# Mutating a minibinder against a RelE/ParE family toxin

The binder covers a patch of a type II toxin-antitoxin system RelE/ParE family toxin where strands are bordered by loops and helices. This surface mixes aromatic and aliphatic side chains with glycines and charged groups.

Target sequence: MEQSARKIELVFYRTLAGNEPVRDWLAGLPIENRRIVGQDLQRVQYRWSVGMPLVRPMGKGLFEVRTDLPDKTIARVLFCFHDGELYALHGFIKKSPKTPEPDLKLARERKKEVEHG

Starting binder, a helical minibinder of 67 residues: SRFLRERRASEEYLEAMREAIAEARAAGKPIGFLKGIYRHAVDAFKEDDFSDVKTLARQLREIVALQ

Computed backbone of the complex, before any changes:
Amino acid sequence: MEQSARKIELVFYRTLAGNEPVRDWLAGLPIENRRIVGQDLQRVQYRWSVGMPLVRPMGKGLFEVRTDLPDKTIARVLFCFHDGELYALHGFIKKSPKTPEPDLKLARERKKEVEHG
Amino acid sequence: SRFLRERRASEEYLEAMREAIAEARAAGKPIGFLKGIYRHAVDAFKEDDFSDVKTLARQLREIVALQ
Repeated sequence: MEQSARKIELVFYRTLAGNEPVRDWLAGLPIENRRIVGQDLQRVQYRWSVGMPLVRPMGKGLFEVRTDLPDKTIARVLFCFHDGELYALHGFIKKSPKTPEPDLKLARERKKEVEHG
Repeated sequence: SRFLRERRASEEYLEAMREAIAEARAAGKPIGFLKGIYRHAVDAFKEDDFSDVKTLARQLREIVALQ
């Protein structure tokens, strides 16, 4: 039997100090928003290989998942692939259809840390 | 000469990635994420970031092995 139900691990980025900014960001969301974002992150673990529309390529090895929230905002989680796993690098909420460059820059910096660490 | 060697190696990486994607498509496997990786490698190549092309090619091979 093939392992067709293979789940890819989603790892939270950890700072040198041991903080996990994405985990903390999720914990700070209203409980219903946190549940919805968590469901999409779980879907990514099973359906990441399909790509669009769930997983959006953002350039320079970054990918994004977007979650529409009941309050008409959009939660966005940037992640990368490294060593057989997905790393959640940065979570944020913006109404803009375009991911802001500062958020992309932060995720790229964290991606480099993950790839070196 | 180093630049030229790295550029040629990167061109070979890009070609190998295209071949791997074509094989996955022919096998009926999902290729959406692979195409995203390839797109990033093409962009890296355009910026002369040959180290990143090599990294992305390795990642594509790892992903194919997972499928």

All structures and outcomes here are computed rather than measured, so read every effect on binding as a prediction. Mutations are always in the binder, and each mutant is made from and compared with the incumbent, the best design so far.

## Mutant 1: L66Q

Problem: What happens when L66Q puts a polar amide near the end of helix 3?

Solution: Predicted affinity falls, and the starting design stays. Binder Leu66 rests against target Phe81 and Gly84, and its backbone hydrogen-bonds to target Arg6. The mutant cannot be placed reliably, perhaps because glutamine covers that nonpolar surface less well.

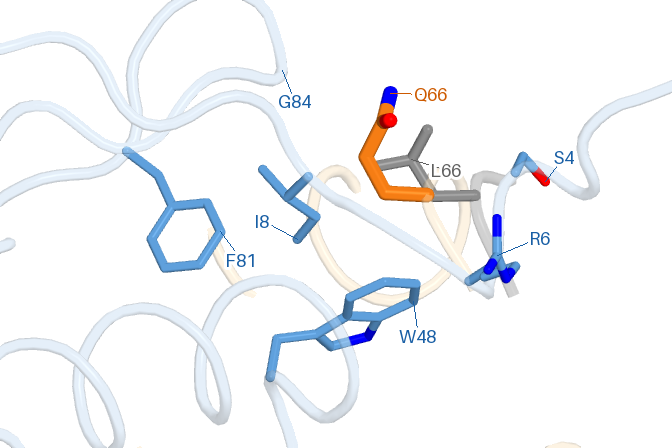
L66Q near target Arg6, Phe81 and Gly84, with the old side chain gray, the new one orange and target residues blue. Each close-up shows one of several predicted models, with close polar atoms joined by dashes; only those that persist from model to model count as bonds in the text.

## Mutant 2: F33W, G36E, H40N

Problem: How does helix 2 respond to F33W, G36E and H40N together?

Solution: The mutant is predicted to bind worse and is dropped. Binder Phe33 contacts target Trp48, Ser49, Val55, Phe63 and Phe81, while binder Gly36 only grazes the surface. Binder His40 hydrogen-bonds to the backbone of target Gly59 and Gly61. Added bulk or the shorter asparagine could upset this fit, but no dependable complex emerges to separate these explanations.

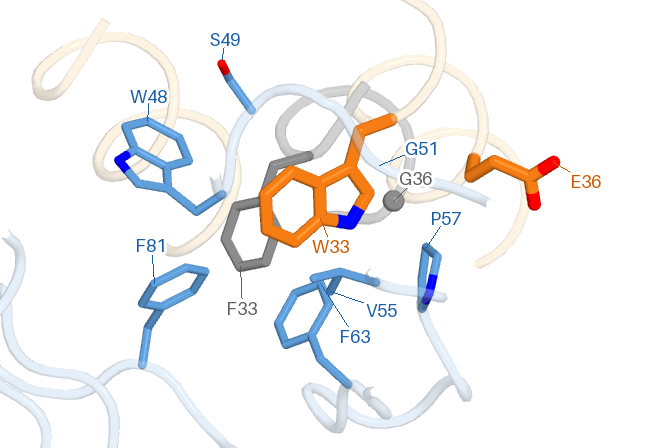
F33W and G36E beside target Trp48, Val55, Pro57 and Phe63.

## Mutant 3: I63V

Problem: Does it matter that I63V removes one carbon from a helix 3 side chain?

Solution: The modelled interface improves, and I63V is carried forward. Binder Val63 touches target Trp48 and Phe81, as isoleucine does. Elsewhere, binder Gln67 gains contact with target Ser49, and binder Ile37 leaves target Phe63. The smaller residue may let the helix settle differently, though the contacts offer no clear explanation.

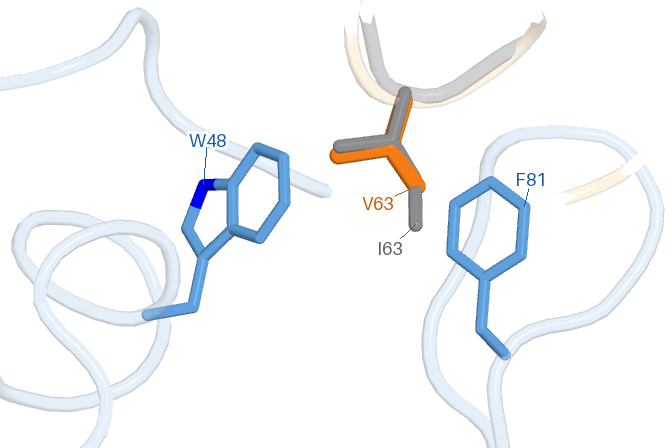
I63V with target Trp48 and Phe81.

## Mutant 4: H40M, Q59F, E62A

Problem: What follows when H40M in helix 2 joins Q59F and E62A in helix 3?

Solution: Predicted affinity rises, and all three enter the incumbent. Binder Met40 gives up histidine's hydrogen bonds but still lies along target Pro57, Gly59, Gly61 and Phe63. Where binder Gln59 meets only target Phe81, phenylalanine also reaches target Trp48, Phe63 and Leu86. Binder Ala62 keeps glutamate's contact with target Phe81 and adds target Ile8.

The binder also shifts. Its Ile37 regains target Phe63, and its Asp52 forms a salt bridge with target Lys111, close to the like-charged target Glu115. Its Phe33 loses target Phe81 and Ser49, including a backbone hydrogen bond to the serine. Greater hydrophobic burial plausibly outweighs the losses, but the credit belongs to the set.

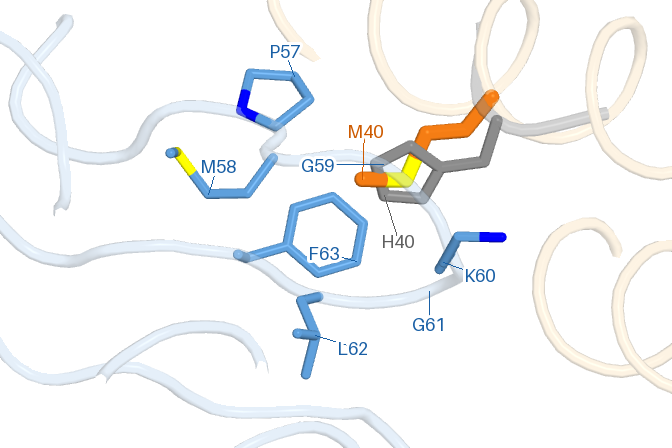
H40M alongside target Pro57, Gly59, Gly61 and Phe63.

## Mutant 5: R5E, F59W

Problem: What comes of reversing a helix 1 charge with R5E while enlarging a ring with F59W?

Solution: The pair is predicted to be strongly deleterious and is discarded. Binder Arg5 has no lasting target contact, whereas binder Phe59 nestles among the target's aromatic rings. The mutant has no convincing placement, and crowding by tryptophan is the likelier cause, though this pair cannot establish it.

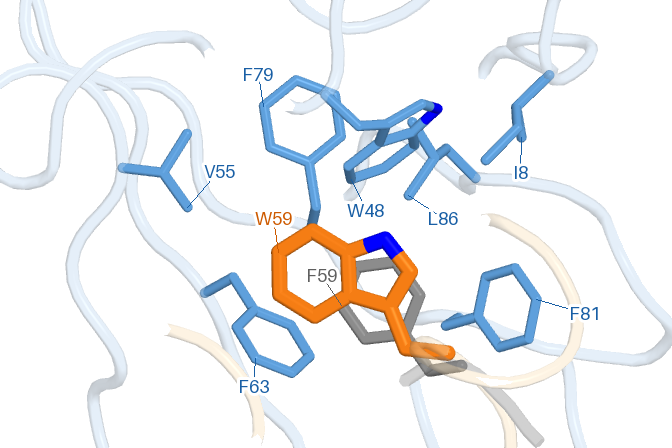
F59W among target Trp48, Phe63, Phe81 and Leu86.

## Mutant 6: F33Y, I37P, D52V

Problem: How do F33Y and I37P in helix 2 fare with D52V in helix 3?

Solution: The modelled interface deteriorates sharply, leaving the binder's position uncertain, and the incumbent stands. Tyrosine adds a hydroxyl to a ring facing target Trp48, Val55 and Phe63. Proline replaces a side chain touching target Phe63 and may distort the helix. Valine cannot keep the salt bridge to target Lys111. Any of these could contribute.

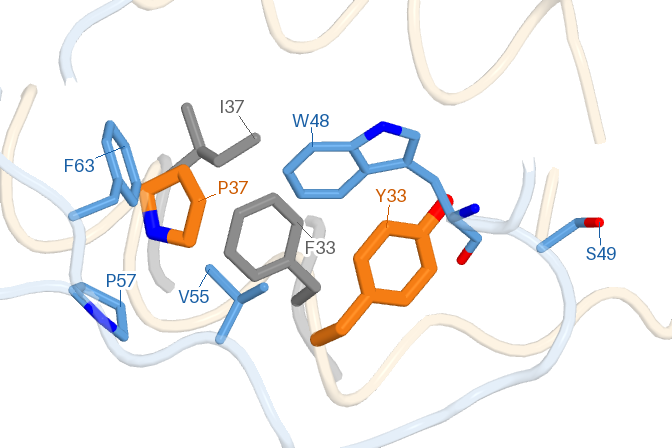
F33Y and I37P laid onto the earlier design's pose, near target Trp48, Val55 and Phe63.

## Mutant 7: F33I, L66S

Problem: What if F33I removes an aromatic ring and L66S introduces a small polar residue?

Solution: Predicted affinity falls steeply, so neither is kept. In the incumbent, Phe33 meets target Trp48, Val55 and Phe63, and binder Leu66 now lies against target Arg6, Lys7, Ile8 and Trp48. Both mutations probably reduce nonpolar coverage, though the mutant's own contacts are unresolved.

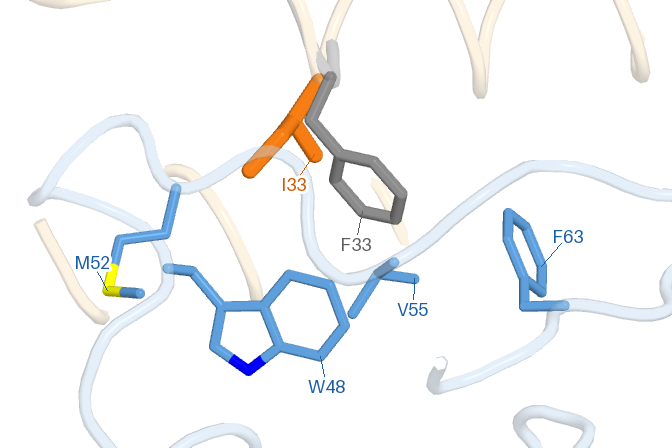
F33I overlaid on the earlier design's pose, with target Trp48, Val55 and Phe63.

## Mutant 8: M40E, V63F, L66I

Problem: M40E adds charge, V63F adds bulk and L66I moves a branch point; what is their joint effect?

Solution: This mutant is predicted to bind far worse and is set aside, with no trustworthy bound structure. Glutamate may be costly to bury where methionine covers target Pro57 and Phe63. Binder Val63 and Leu66 both touch target Trp48, so reshaping them might also spoil that fit.

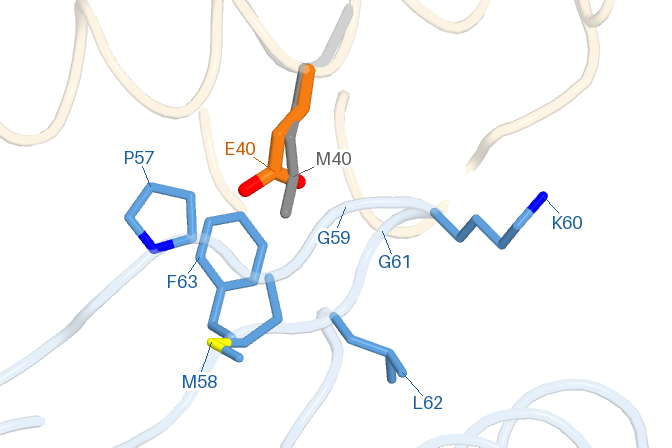
M40E placed on the earlier design's pose, by target Pro57, Gly59, Gly61 and Phe63.

## Mutant 9: M40F, D52W, R58Y

Problem: What do the aromatic residues introduced by M40F, D52W and R58Y do?

Solution: Together they are predicted to be very harmful, and the incumbent remains. They replace the flexible methionine over target Gly59 and Gly61, the aspartate paired with target Lys111, and an arginine that just brushes target Phe81. No clear binding mode results, which may reflect excess bulk, the lost salt bridge or both.

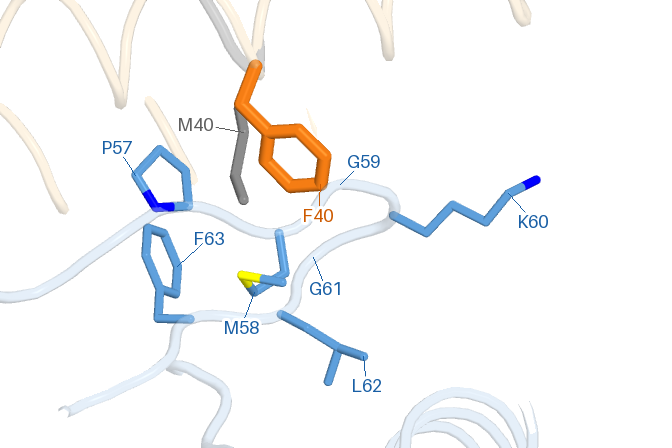
M40F near target Pro57, Gly59, Gly61 and Phe63.

## Mutant 10: M40F

Problem: How does M40F behave alone?

Solution: It too is predicted to bind much worse and is rejected. Binder Met40 follows the surface of target Pro57, Gly59, Gly61 and Phe63, while the mutant finds no reliable seat. Histidine's ring is accommodated here earlier, so the difficulty may be a larger rigid ring that offers no hydrogen bonds.

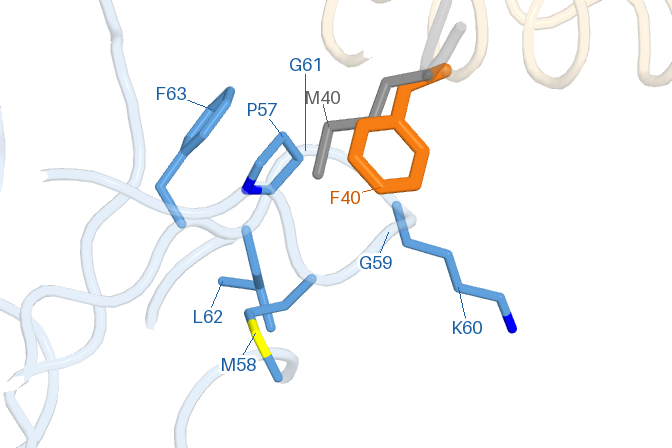
M40F with the target stretch from Pro57 to Phe63.

## Mutant 11: F33V

Problem: What is the effect of F33V, which keeps this helix 2 position hydrophobic but shrinks it?

Solution: Predicted affinity falls a long way, and binder Phe33 stays. Its ring spans target Trp48, Val55 and Phe63. The mutant's placement is uncertain, but valine is probably too short to bridge them, and it also favors helices less.

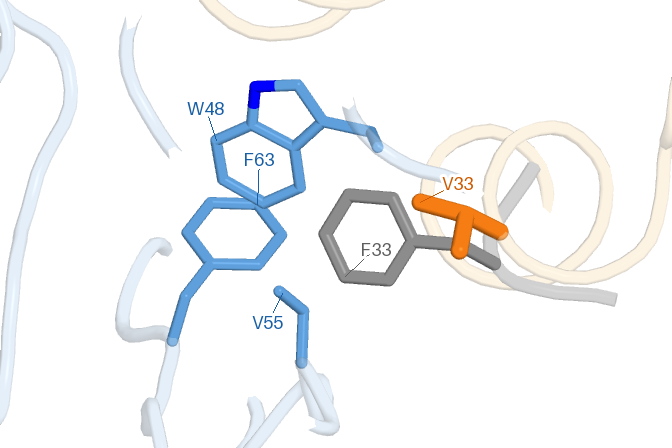
F33V facing target Trp48, Val55 and Phe63.

## Mutant 12: F59Q

Problem: What happens when F59Q restores the starting residue?

Solution: The reversal is predicted to be highly deleterious and is not adopted. Binder Phe59's contacts with target Trp48, Phe63, Phe81 and Leu86 give way to an ill-defined complex. Glutamine does permit an interface in the starting design, so reliance on this ring may be particular to a binder carrying Met40 and Ala62.

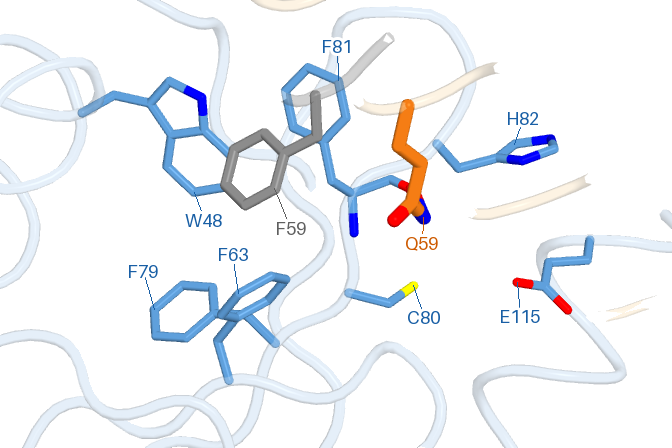
F59Q with target Trp48, Phe63, Phe79 and Phe81.

## Mutant 13: F59W

Problem: How does F59W fare with helix 1 left alone?

Solution: The modelled interface deteriorates severely, and the incumbent holds. Tryptophan alone is enough to leave the complex unresolved, without R5E. Its double ring probably exceeds the space that phenylalanine fills between target Trp48, Phe63, Phe81 and Leu86.

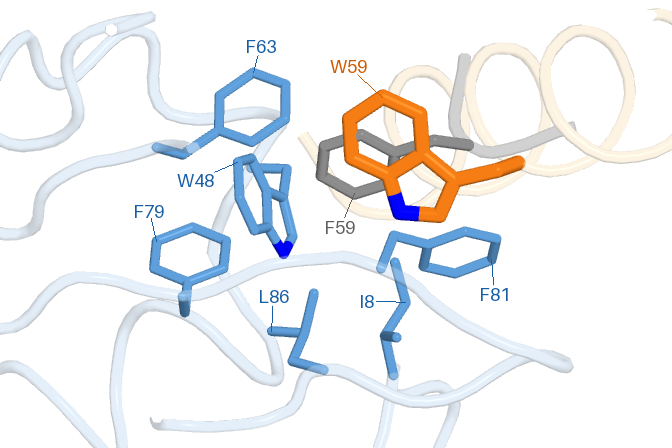
F59W superimposed on the earlier design's pose, amid target Trp48, Phe63, Phe81 and Leu86.

## Mutant 14: E12A, R58K, F59W

Problem: What results when E12A in helix 1 and R58K in helix 3 accompany F59W?

Solution: The combination is predicted to bind far worse and is dropped. Binder Glu12 makes no persistent target contact, and binder Arg58 only skims target Phe81. No credible arrangement emerges, suggesting that these peripheral changes cannot make room for tryptophan.

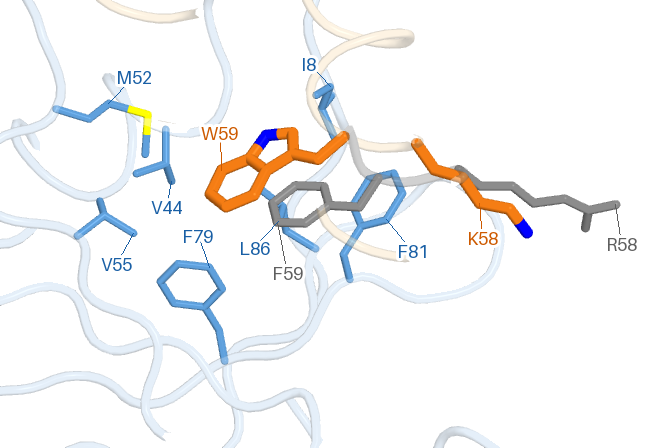
F59W and R58K near target Val55, Phe79, Phe81 and Leu86.

## Mutant 15: V63W

Problem: How does helix 3 respond to the much larger side chain of V63W?

Solution: Predicted affinity falls sharply, so binder Val63 is retained. Valine sits against target Trp48, whereas tryptophan yields no dependable placement. Since valine also outperforms isoleucine, space at this position appears limited.

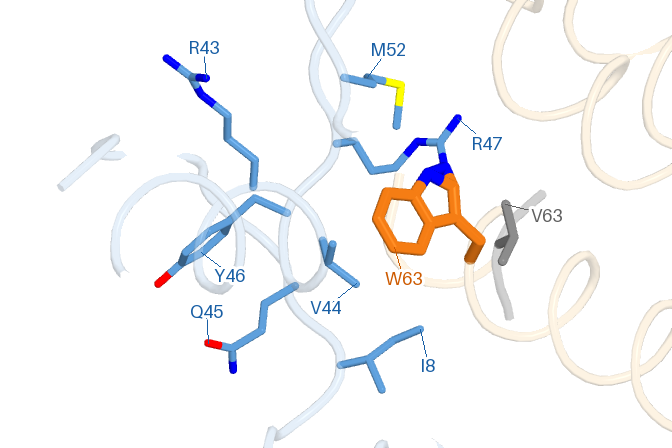
V63W with target Ile8, Val44, Gln45 and Tyr46.

## Mutant 16: D52E

Problem: What changes when D52E lengthens an acidic side chain in helix 3?

Solution: The mutation is predicted to be beneficial and joins the incumbent. Like aspartate, binder Glu52 pairs with target Lys111 and lies near target Glu115, but it adds a hydrogen bond to the backbone of target Gly61. The extra methylene plausibly gives the carboxylate better reach.

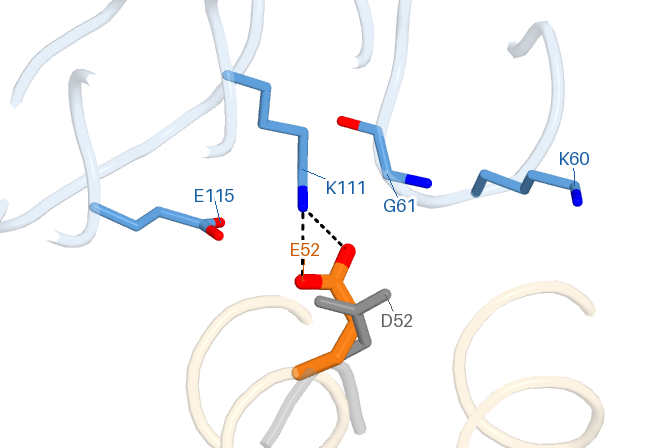
D52E beside target Gly61, Lys111 and Glu115.

## Mutant 17: F59L, A65Y

Problem: What if F59L removes one ring from helix 3 and A65Y adds another?

Solution: The modelled interface deteriorates greatly, and neither is kept. Binder Leu59 still touches target Trp48, Phe63 and Phe81 but misses target Leu86. Binder Tyr65 merely preserves alanine's backbone hydrogen bond to target Arg6. Binder Ile37 and Ala62 lose target Phe63 and Phe81, respectively. An underfilled hydrophobic site is a reasonable inference, although tyrosine's share is unknown.

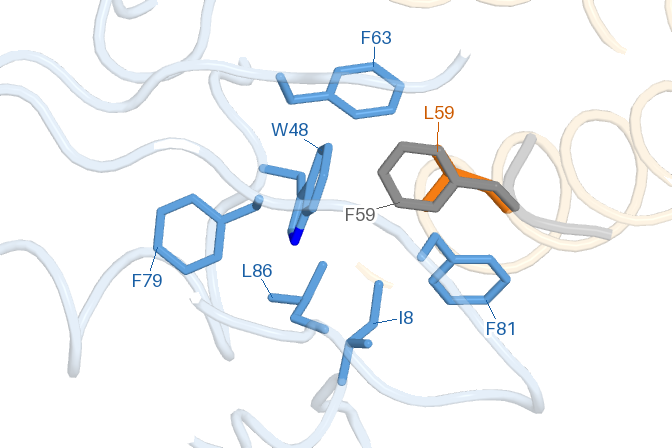
F59L among target Trp48, Phe63, Phe81 and Leu86.

## Mutant 18: E52W

Problem: What does exchanging an acid for an aromatic residue do in E52W?

Solution: The exchange is predicted to be very harmful, and binder Glu52 stays. It removes the carboxylate that engages target Lys111 and the backbone of target Gly61, and the binder's location becomes uncertain. A bulky, mostly nonpolar group seems poorly suited to this charged edge.

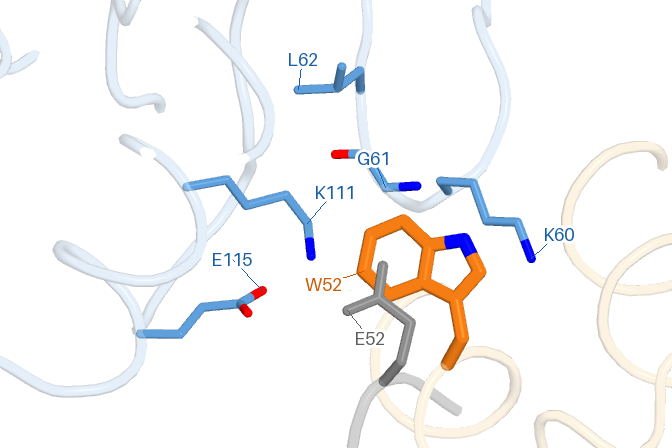
E52W near target Gly61, Lys111 and Glu115.

## Mutant 19: G36D, D43E

Problem: How do G36D and D43E, both in helix 2, affect the design?

Solution: The mutant is predicted to bind better and becomes the incumbent. Binder Asp36 rests on target Pro57, which glycine scarcely reaches, while binder Phe33 loses a contact with that proline. Binder position 43 has no stable target contact before or after. Added packing or a steadier helix could explain the gain, but neither mutation is tested alone.

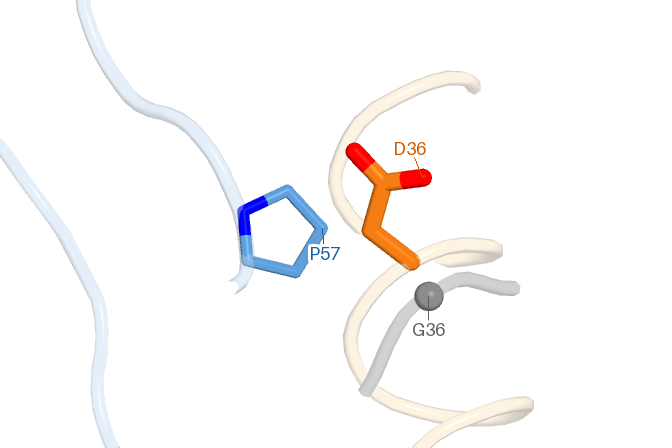
G36D next to target Pro57.

## The resulting design

The best design overall is mutant 19: SRFLRERRASEEYLEAMREAIAEARAAGKPIGFLKDIYRMAVEAFKEDDFSEVKTLARFLRAVVALQ

It carries G36D, H40M, D43E, D52E, Q59F, E62A and I63V. Its interface is modelled with confidence, and it is predicted to bind far better than the starting design.

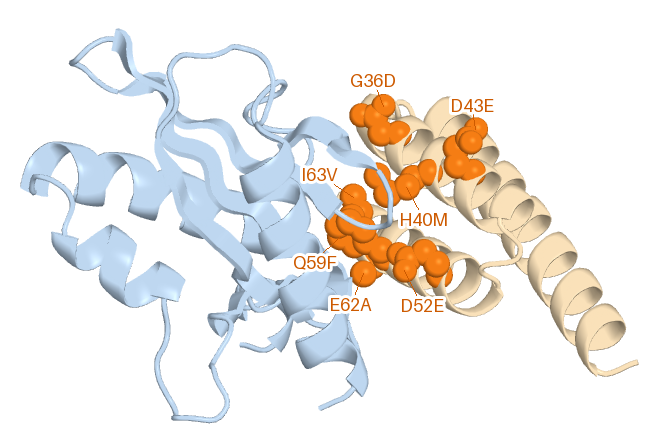
The whole final complex, with the target pale blue, the binder pale orange and side chains that differ from the start as orange spheres.

## What this target wants from a binder

The predictions favor closely fitted hydrophobic side chains over target Trp48, Phe63 and Phe81. Binder Phe33 and Phe59 carry this core, supported by binder Ile37, Thr55 and Leu56. Around them, the favored binder has a flexible Met40 along the target's Pro57 to Phe63 stretch, small residues at 62 and 63, and Leu66 against the target's N-terminal loop and Trp48.

At the edge, the predictions prefer binder Glu52 opposite target Lys111. That salt bridge persists in the final design, although the hydrogen bond to target Gly61 is no longer evident. Binder Asp36 and Glu43 are supported only as a pair.

In the binder, the models argue against tryptophan at 52, 59 or 63, phenylalanine at 40, valine at 33, and glutamine at 59 or 66. They favor matching each side chain's size and shape to its site over simply adding hydrophobic bulk.